# Mutating a nanobody against an anti-sigma-factor antagonist

The target was an anti-sigma-factor antagonist from Thermincola potens.

Target sequence: MCMLQINRAETGETVQISLSGDLDISSVNIFRRCTDDLCSDAREIHFDLSGLEFIDSTGVGALAEMVDLLEGKGYKVKFTNITDDIYEILEIIGLPQWLGEEKFYRQNE

Starting nanobody, numbered sequentially along the chain: QVKLQESGGGLVQPGESLTLSCAVSVRDARIFGMGWYRQAPGKQREMVASISSNGRINYLDSVKGRFTVSRDNTKNTVKLQMNSLKPEDTAIYYCNALIIRDYDLQQYWGQGTQVTVSS

A model of the two together, with the target as the first chain:
């Protein structure tokens, strides 16, 4: 079992949020709080998924809800460094198609 | 607990119009998006039009300018206005919804409604 770990770094108008481990029903509540207390200067939220080892349809749902929430507040949202395995799961569920493929960036391999 | 019911299909002549309607019934769930796919005999199912909860709309290139998708969020109804119909639009049209239920995000499909444009 790989517990979800979240690291947040703020640089100017960008907040980078790095996820490691598993995003599923056991960890979605931890994930939901990762954007609490954002700095007033923040304009863009970048989720680095390079450390994400597992995601299921519950975890994908959490990502979708986060995008709705953040965009509703006016933030620009990106998901970066998405591994092939994770991207396949996102595509099967349809998330990039429904939210916009321009938000989803695969690893530079 | 999730039900999608299409209506409005039929047989028409080229150049005519049809309106498809789909009522999406959910309980204890939230709708992220609704839309329409179609499948002609011997072809893969393809997206025709979609409208998401944040207002993003997508169309298949071959229907742009002829088809219009719209929704009534208070009634969870999505409609597809199909104008200037052509024989190549002949297909079974499926209502589709992206729904979150018990934290689980999945696509749901209606039974389909036949649209036939005579050649």
């Amino acid at each position: 079992m790989c517990m979800l770990q979240i690291n947040r770094a703020e640089t100017g108008e960008t907040v980078q949020i790095s996820l490691s481990g598993d995003l599923d029903i056991s960890s979605v509540n931890i994930f939901r709080r990762c954007t609490d207390d954002l700095c007033s200067d923040a304009r863009e939220i970048h989720f680095d998924l390079s450390g994400l080892e597992f995601i299921d349809s519950t975890g994908v749902g959490a990502l979708a809800e986060m995008v709705d929430l953040l965009e509703g507040k006016g933030y620009k949202v990106k998901f970066t460094n998405i591994t092939d395995d994770i991207y396949e799961i996102l595509e099967i569920i349809g998330l990039p198609q429904w939210l916009g493929e321009e938000k989803f960036y695969r690893q530079n391999e | 607990q999730v039900k999608l019911q299409e209506s409005g299909g039929g047989l028409v002549q080229p150049g005519e119009s049809l309106t498809l309607s789909c009522a999406v019934s959910v309980r204890d769930a939230r709708i992220f998006g609704m839309g329409w796919y179609r499948q002609a005999p011997g072809k893969q199912r393809e997206m025709v039009a979609s409208i998401s909860s944040n207002g993003r709309i997508n169309y298949l290139d071959s229907v742009k300018g002829r088809f219009t998708v719209s929704r009534d969020n208070t009634k969870n109804t999505v409609k597809l206005q199909m104008n200037s119909l052509k024989p190549e639009d002949t297909a079974i049209y499926y209502c589709n919804a992206l729904i979150i239920r018990d934290y689980d995000l999945q696509q749901y499909w209606g039974q389909g409604t036949q649209v036939t444009v005579s050649s």

All structures and binding changes here were predicted by a computational model, not measured.

## Step 1: G33->L and I51->L

Let's talk about G33->L and I51->L, which greatly hurt predicted binding relative to the starting design, our first parent. Binder G33 (CDR1) and I51 (CDR2) had only grazed target W98, and the mutant had no reliable docking position. A leucine may not fit where glycine sat, though either mutation could have been responsible.

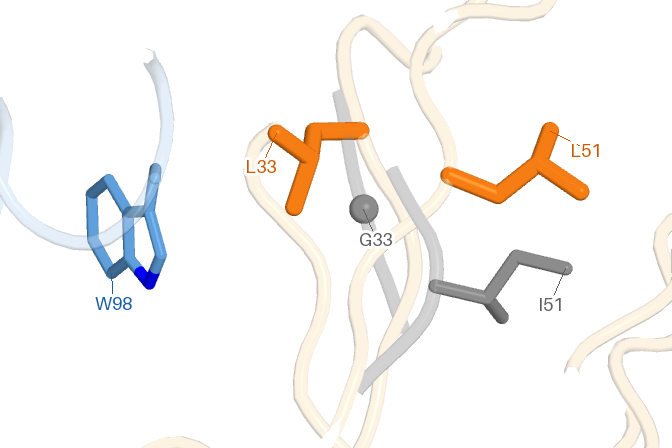
G33->L and I51->L near target W98, with old side chains gray, new ones orange and target residues blue. Here and below, any dashes link polar atoms that lie close in one sampled model; some don't hold up in repeat predictions, and the text doesn't count them.

## Step 2: R56->N, L98->H and Q106->D

With R56->N, L98->H and Q106->D in place, the binder was predicted to fall far below the parent. In the parent, CDR2's R56 lay against target L99 and formed a salt bridge with E102. In CDR3, L98 packed against target W98 and Q106 brushed S57. No convincing complex emerged, perhaps because a charge pair and a hydrophobic contact were disturbed together.

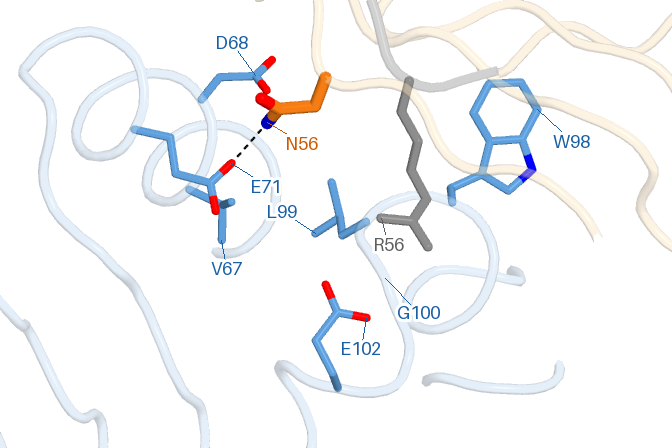
R56->N with target residues including D68, E71, L99 and E102.

## Step 3: M34->L

Taken on its own, M34->L appeared neutral for predicted binding, so the parent stayed. Both hydrophobic side chains at this CDR1 position made only marginal contact with target W98.

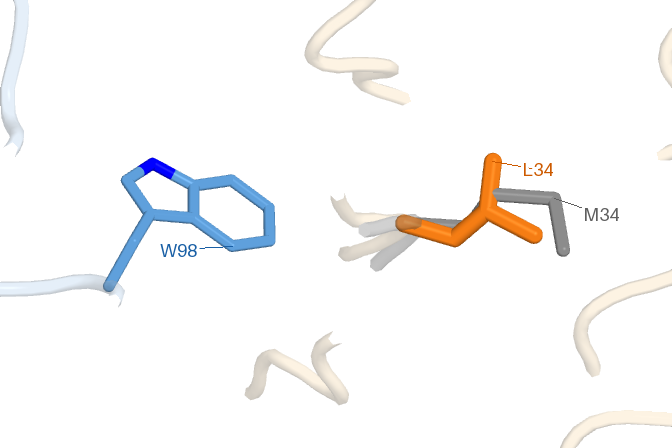
M34->L beside target W98.

## Step 4: Y103->G

Predicted binding after Y103->G was on par with the parent's, and the mutation was set aside. The CDR3 tyrosine had rested against target R32, whereas glycine just skimmed S57 and T58. Binder I100 also lost its packing against target G61. Neither lost contact seemed essential.

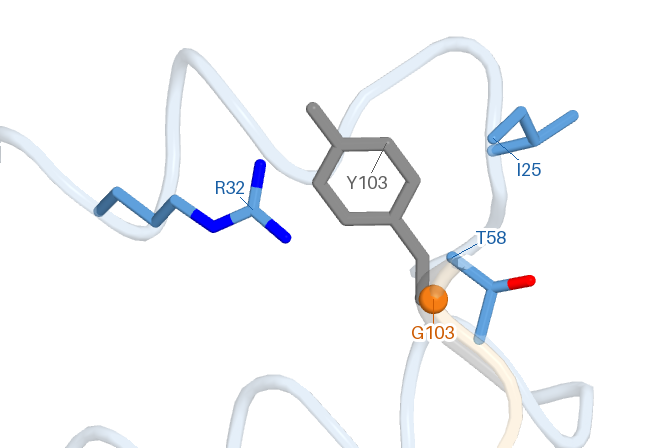
Y103->G with target I25, R32 and T58.

## Step 5: G33->V and N96->R

When G33->V and N96->R were modeled, the complex was strongly destabilized. Binder G33 and N96 (CDR3) both lay at the fringe of target W98, and the mutant found no dependable placement. Both side chains grew, so crowding was a plausible cause.

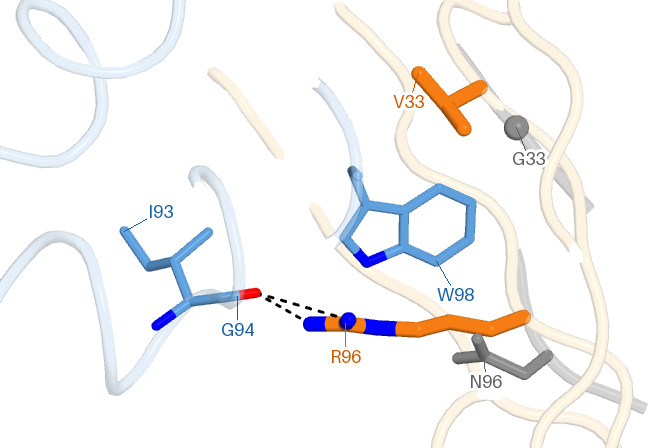
G33->V and N96->R with target I93, G94 and W98.

## Step 6: M34->E, S53->K and D104->Y

According to the model, M34->E, S53->K and D104->Y compromised binding. Binder positions 34 and 53 (CDR2) kept their faint contacts with target W98 and D68, respectively. In CDR3, tyrosine lacked D104's hydrogen bond to target S57, and neighboring L105 lost its backbone bond to the same serine. Loosening this attachment may have driven the decline.

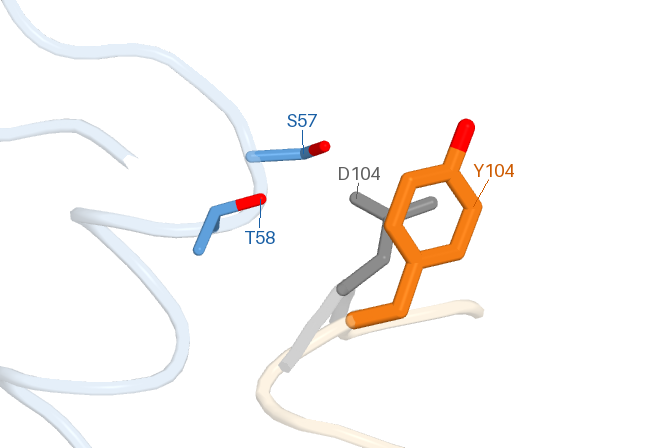
D104->Y beside target S57 and T58.

## Step 7: F32->W, S53->T and L105->Y

Consider F32->W, S53->T and L105->Y, which together hurt predicted binding. In CDR1, tryptophan kept phenylalanine's packing against target A64 and D68, reached W98 and L99, and hydrogen-bonded to D68. Binder T53 made no lasting contact.

Binder Y105 lay against target G61 and A64 but gave up leucine's contacts with V60 and I93 and its backbone bond to S57, while binder I100 slipped off G61. These losses may have outweighed any gain in CDR1.

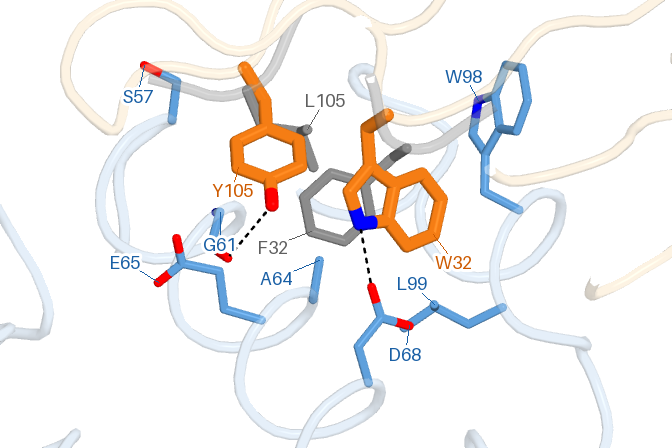
L105->Y and F32->W with target residues including S57, G61, A64, D68 and W98.

## Step 8: N54->A

With N54->A in place, the binder was predicted to match the parent, which was retained. The CDR2 asparagine had brushed target E71 and the alanine brushed D68, so there was apparently little to lose.

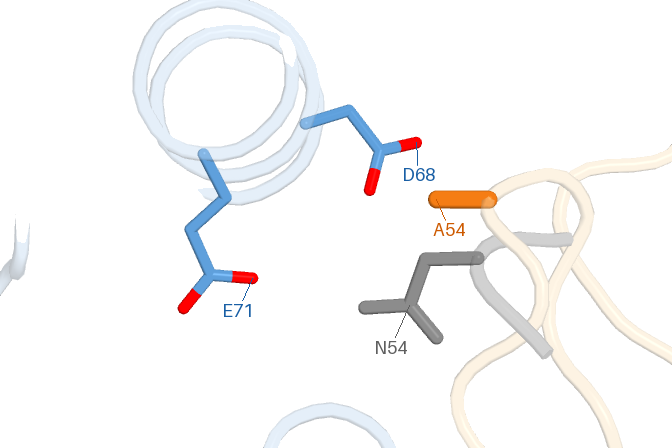
N54->A near target D68 and E71.

## Step 9: L105->R

By itself, L105->R appeared to strongly disfavor binding in the model. Binder L105 had nestled against target V60, G61 and I93 while its backbone bonded to S57. The arginine mutant could not be docked with confidence, suggesting that this nonpolar patch poorly accommodated a long, charged side chain.

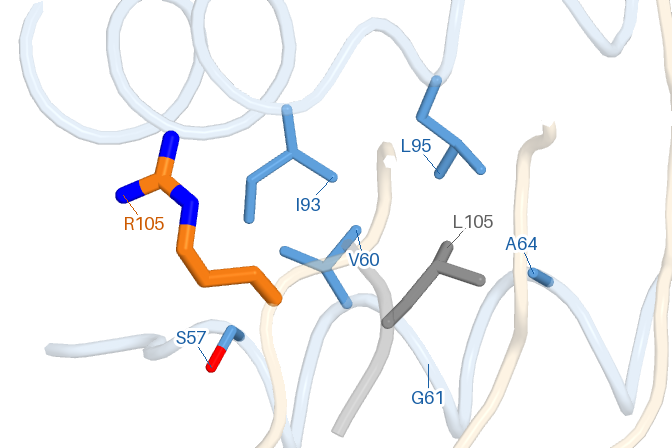
L105->R overlaid on the parent's pose, with target residues including S57, V60, G61 and I93.

## Step 10: S50->Q, N54->D and R56->L

Predicted binding after S50->Q, N54->D and R56->L, all in CDR2, was worse than the parent's. Binder Q50 kept serine's packing against target W98 and added packing and hydrogen bonds with Q97. However, D54 made no consistent contact, and L56 lost arginine's salt bridge to target E102 and only grazed L99. Making this loop more negative probably suited the nearby acidic target residues poorly.

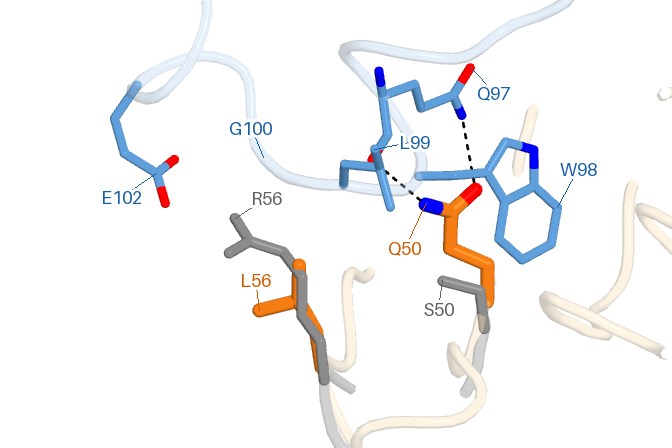
R56->L and S50->Q with target residues including Q97, W98, L99 and E102.

## Step 11: Y103->G, D104->E and Q106->N

When Y103->G, D104->E and Q106->N were modeled, the complex was stabilized, and this mutant became the parent. Binder G103 again gave up target R32. E104 packed against target S57 where aspartate had hydrogen-bonded, and position 106 still brushed that serine. In CDR2, N58 gained a hydrogen bond to the backbone of target Q97.

Y103->G alone had been neutral, so the gain presumably needed at least one of the other mutations, perhaps through a small shift in how the binder sat.

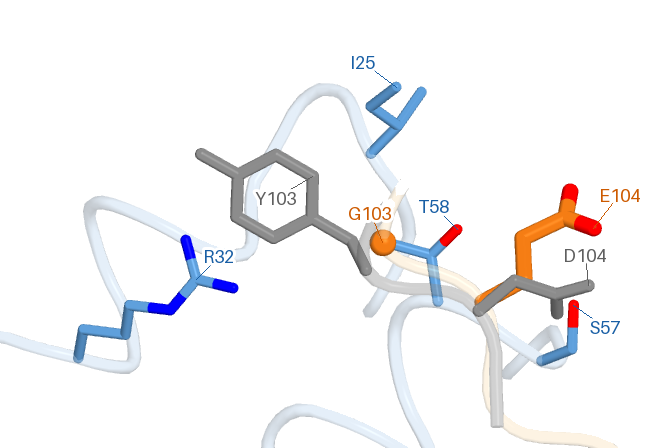
Y103->G and D104->E with target I25, R32, S57 and T58.

## Step 12: F32->W

The calculations indicated that F32->W boosted binding, and it was carried forward. Tryptophan kept phenylalanine's contacts with target A64, D68 and L99, while its larger ring reached W98. It also hydrogen-bonded to D68, which phenylalanine, lacking a ring NH, could not do. Binder N54 gained packing against target D68 and N58 bonded to the backbone of W98, although binder R30 lost a salt bridge to D68.

In step 7, the accompanying mutations had probably masked this benefit.

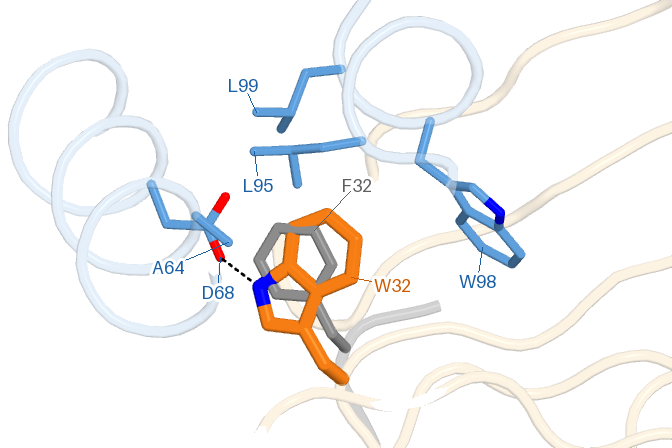
F32->W with target A64, D68, L95, W98 and L99.

## Step 13: G33->L and E104->G

Let's turn to G33->L and E104->G, which badly hurt predicted binding. No trustworthy complex formed. Glycine at binder position 104 removed the side chain that had leaned on target S57, and position 33, near target W98, was enlarged again. All three mutants replacing G33 had fared this way, hinting at a tight space, although each carried another mutation.

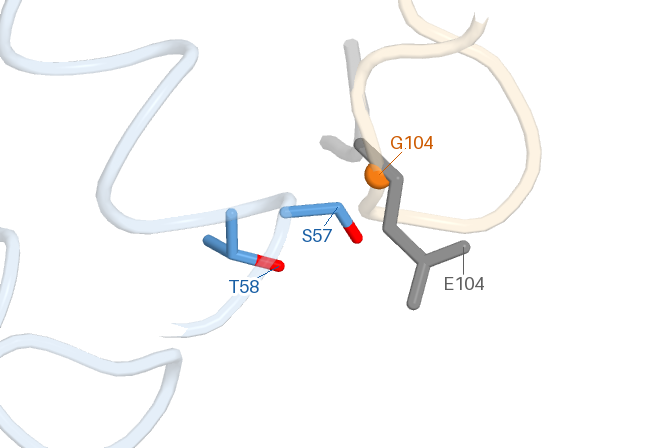
E104->G beside target S57 and T58.

## Step 14: I51->M, N58->S and L105->V

With I51->M, N58->S and L105->V in place, the binder was predicted to underperform the parent by a wide margin. Binder M51 still just touched target W98. V105 kept the bond to target S57 and the packing against G61 and I93, adding packing against S57 and V60.

The shorter S58 lost asparagine's bond to the backbone of target W98. Binder N96 gained a bond to W98, while framework Y37 lost one to Q97. The lost bonds may have mattered, but the contacts did not readily explain so large a drop.

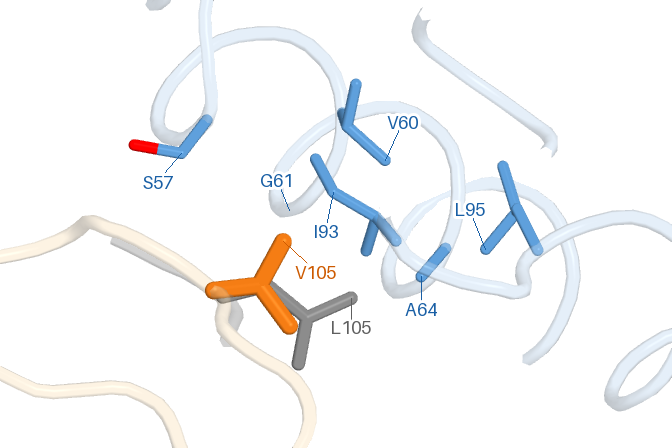
L105->V with target residues including S57, V60, G61 and I93.

## Step 15: R56->N and L105->I

Taken together, R56->N and L105->I appeared to disfavor binding in the model. In this parent, binder R56 formed salt bridges with target D68 and E71 and lay against L99. Asparagine offered just a hydrogen bond to E71. Binder I105 preserved leucine's contacts and added target V60, and binder S53 gained a bond to D68. Losing arginine's charge and reach was therefore the likelier cause.

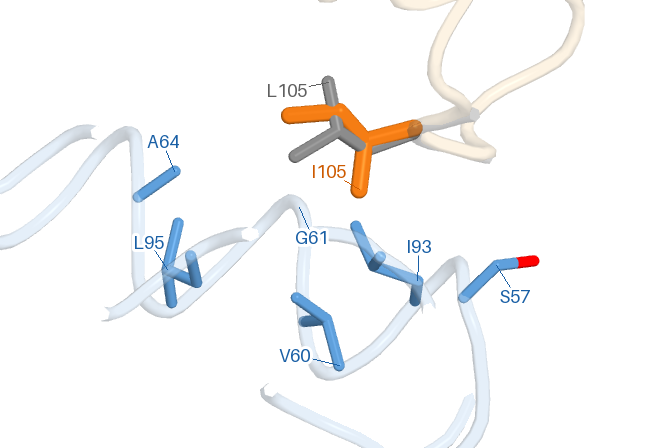
L105->I with target residues including S57, V60, G61 and I93.

## Step 16: R30->S and M34->L

Predicted binding after R30->S and M34->L was better than the parent's, and both were kept. In CDR1, serine gave up R30's salt bridge with target E65, while L34 remained peripheral to W98. Elsewhere, binder S53 bonded to target D68 and binder L98 gained packing against I93, though Y37 lost its bond to Q97.

The earlier neutrality of M34->L pointed toward R30->S, but that mutation was never tested alone. An exposed salt bridge can be worth little, and removing this one may have let the loops settle better.

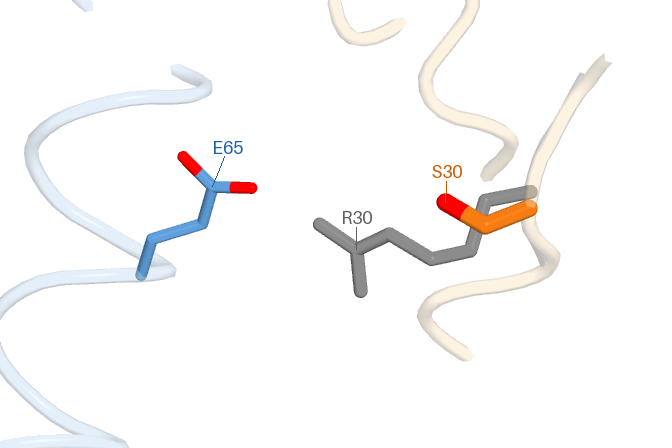
R30->S beside target E65.

## Step 17: A29->G and N54->A

When A29->G and N54->A were modeled, the complex was destabilized, so the parent stayed. Binder position 29 in CDR1 had no persistent target contact either way. Binder A54 still packed against target D68 but lacked the hydrogen bond N54 had acquired. The S53 bond to D68 and the L98 contact with I93 also disappeared.

N54->A had been neutral in step 8, so the asparagine may have become useful only as the interface changed. Extra flexibility from glycine could also have contributed.

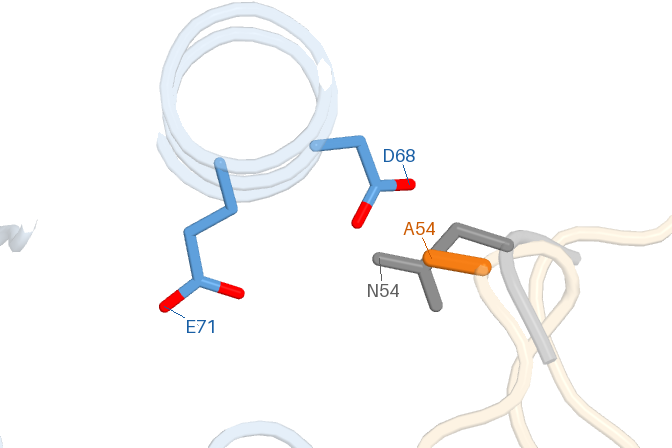
N54->A near target D68 and E71.

## Step 18: G35->N and L98->R

By the model's account, G35->N and L98->R severely compromised binding, leaving no credible docked structure. Binder G35 (CDR1) had skirted target W98, and binder L98 had packed against target I93 and W98. Adding bulk and charge beside this hydrophobic surface probably disrupted the fit.

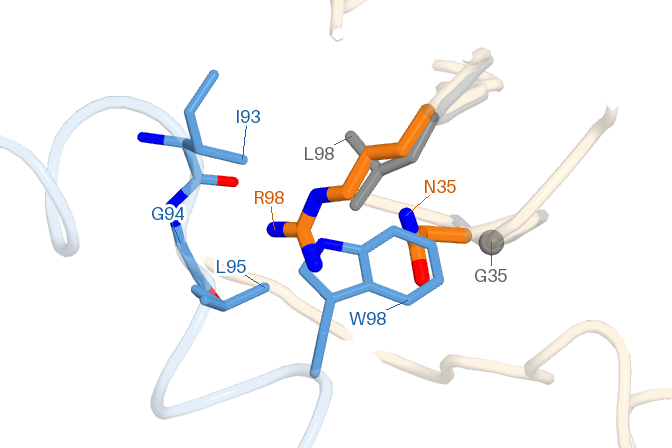
L98->R and G35->N overlaid on the parent's pose, with target I93, G94, L95 and W98.

## The resulting design

The best design came from step 16 and carried R30->S, F32->W, M34->L, Y103->G, D104->E and Q106->N. It was predicted to bind far better than the starting nanobody, with a confidently modeled interface.

Final sequence: QVKLQESGGGLVQPGESLTLSCAVSVRDASIWGLGWYRQAPGKQREMVASISSNGRINYLDSVKGRFTVSRDNTKNTVKLQMNSLKPEDTAIYYCNALIIRDGELNQYWGQGTQVTVSS

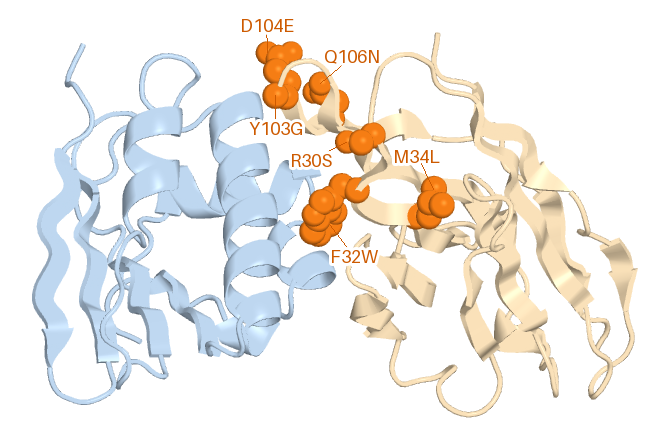
The whole final complex, with the target pale blue, the binder pale orange and side chains differing from the start as orange spheres.

## What the predictions favor

The predictions favored hydrophobic coverage of the helical target surface around G61, A64, I93, W98 and L99. Binder W32, M47, L98 and L105 supplied much of it, with tryptophan at 32 the clearest single gain.

Acidic target D68 and E71 appeared to suit hydrogen-bond donors and positive charge. Binder W32, S53 and N54 all bonded to D68, and R56 bridged both acids despite lying near target K103. Binder N58 held the target backbone at Q97 and W98, Q107 held it at I93, and E104 and the backbone of L105 secured target S57. Binder R30 and Y103 seemed dispensable.

The predictions argued against arginine at binder position 105. More tentatively, because these mutations came in combinations, they disfavored enlarging G33 or G35, putting polar or charged residues at binder position 98, and replacing R56, N58 or the side chain that contacts target S57 from position 104.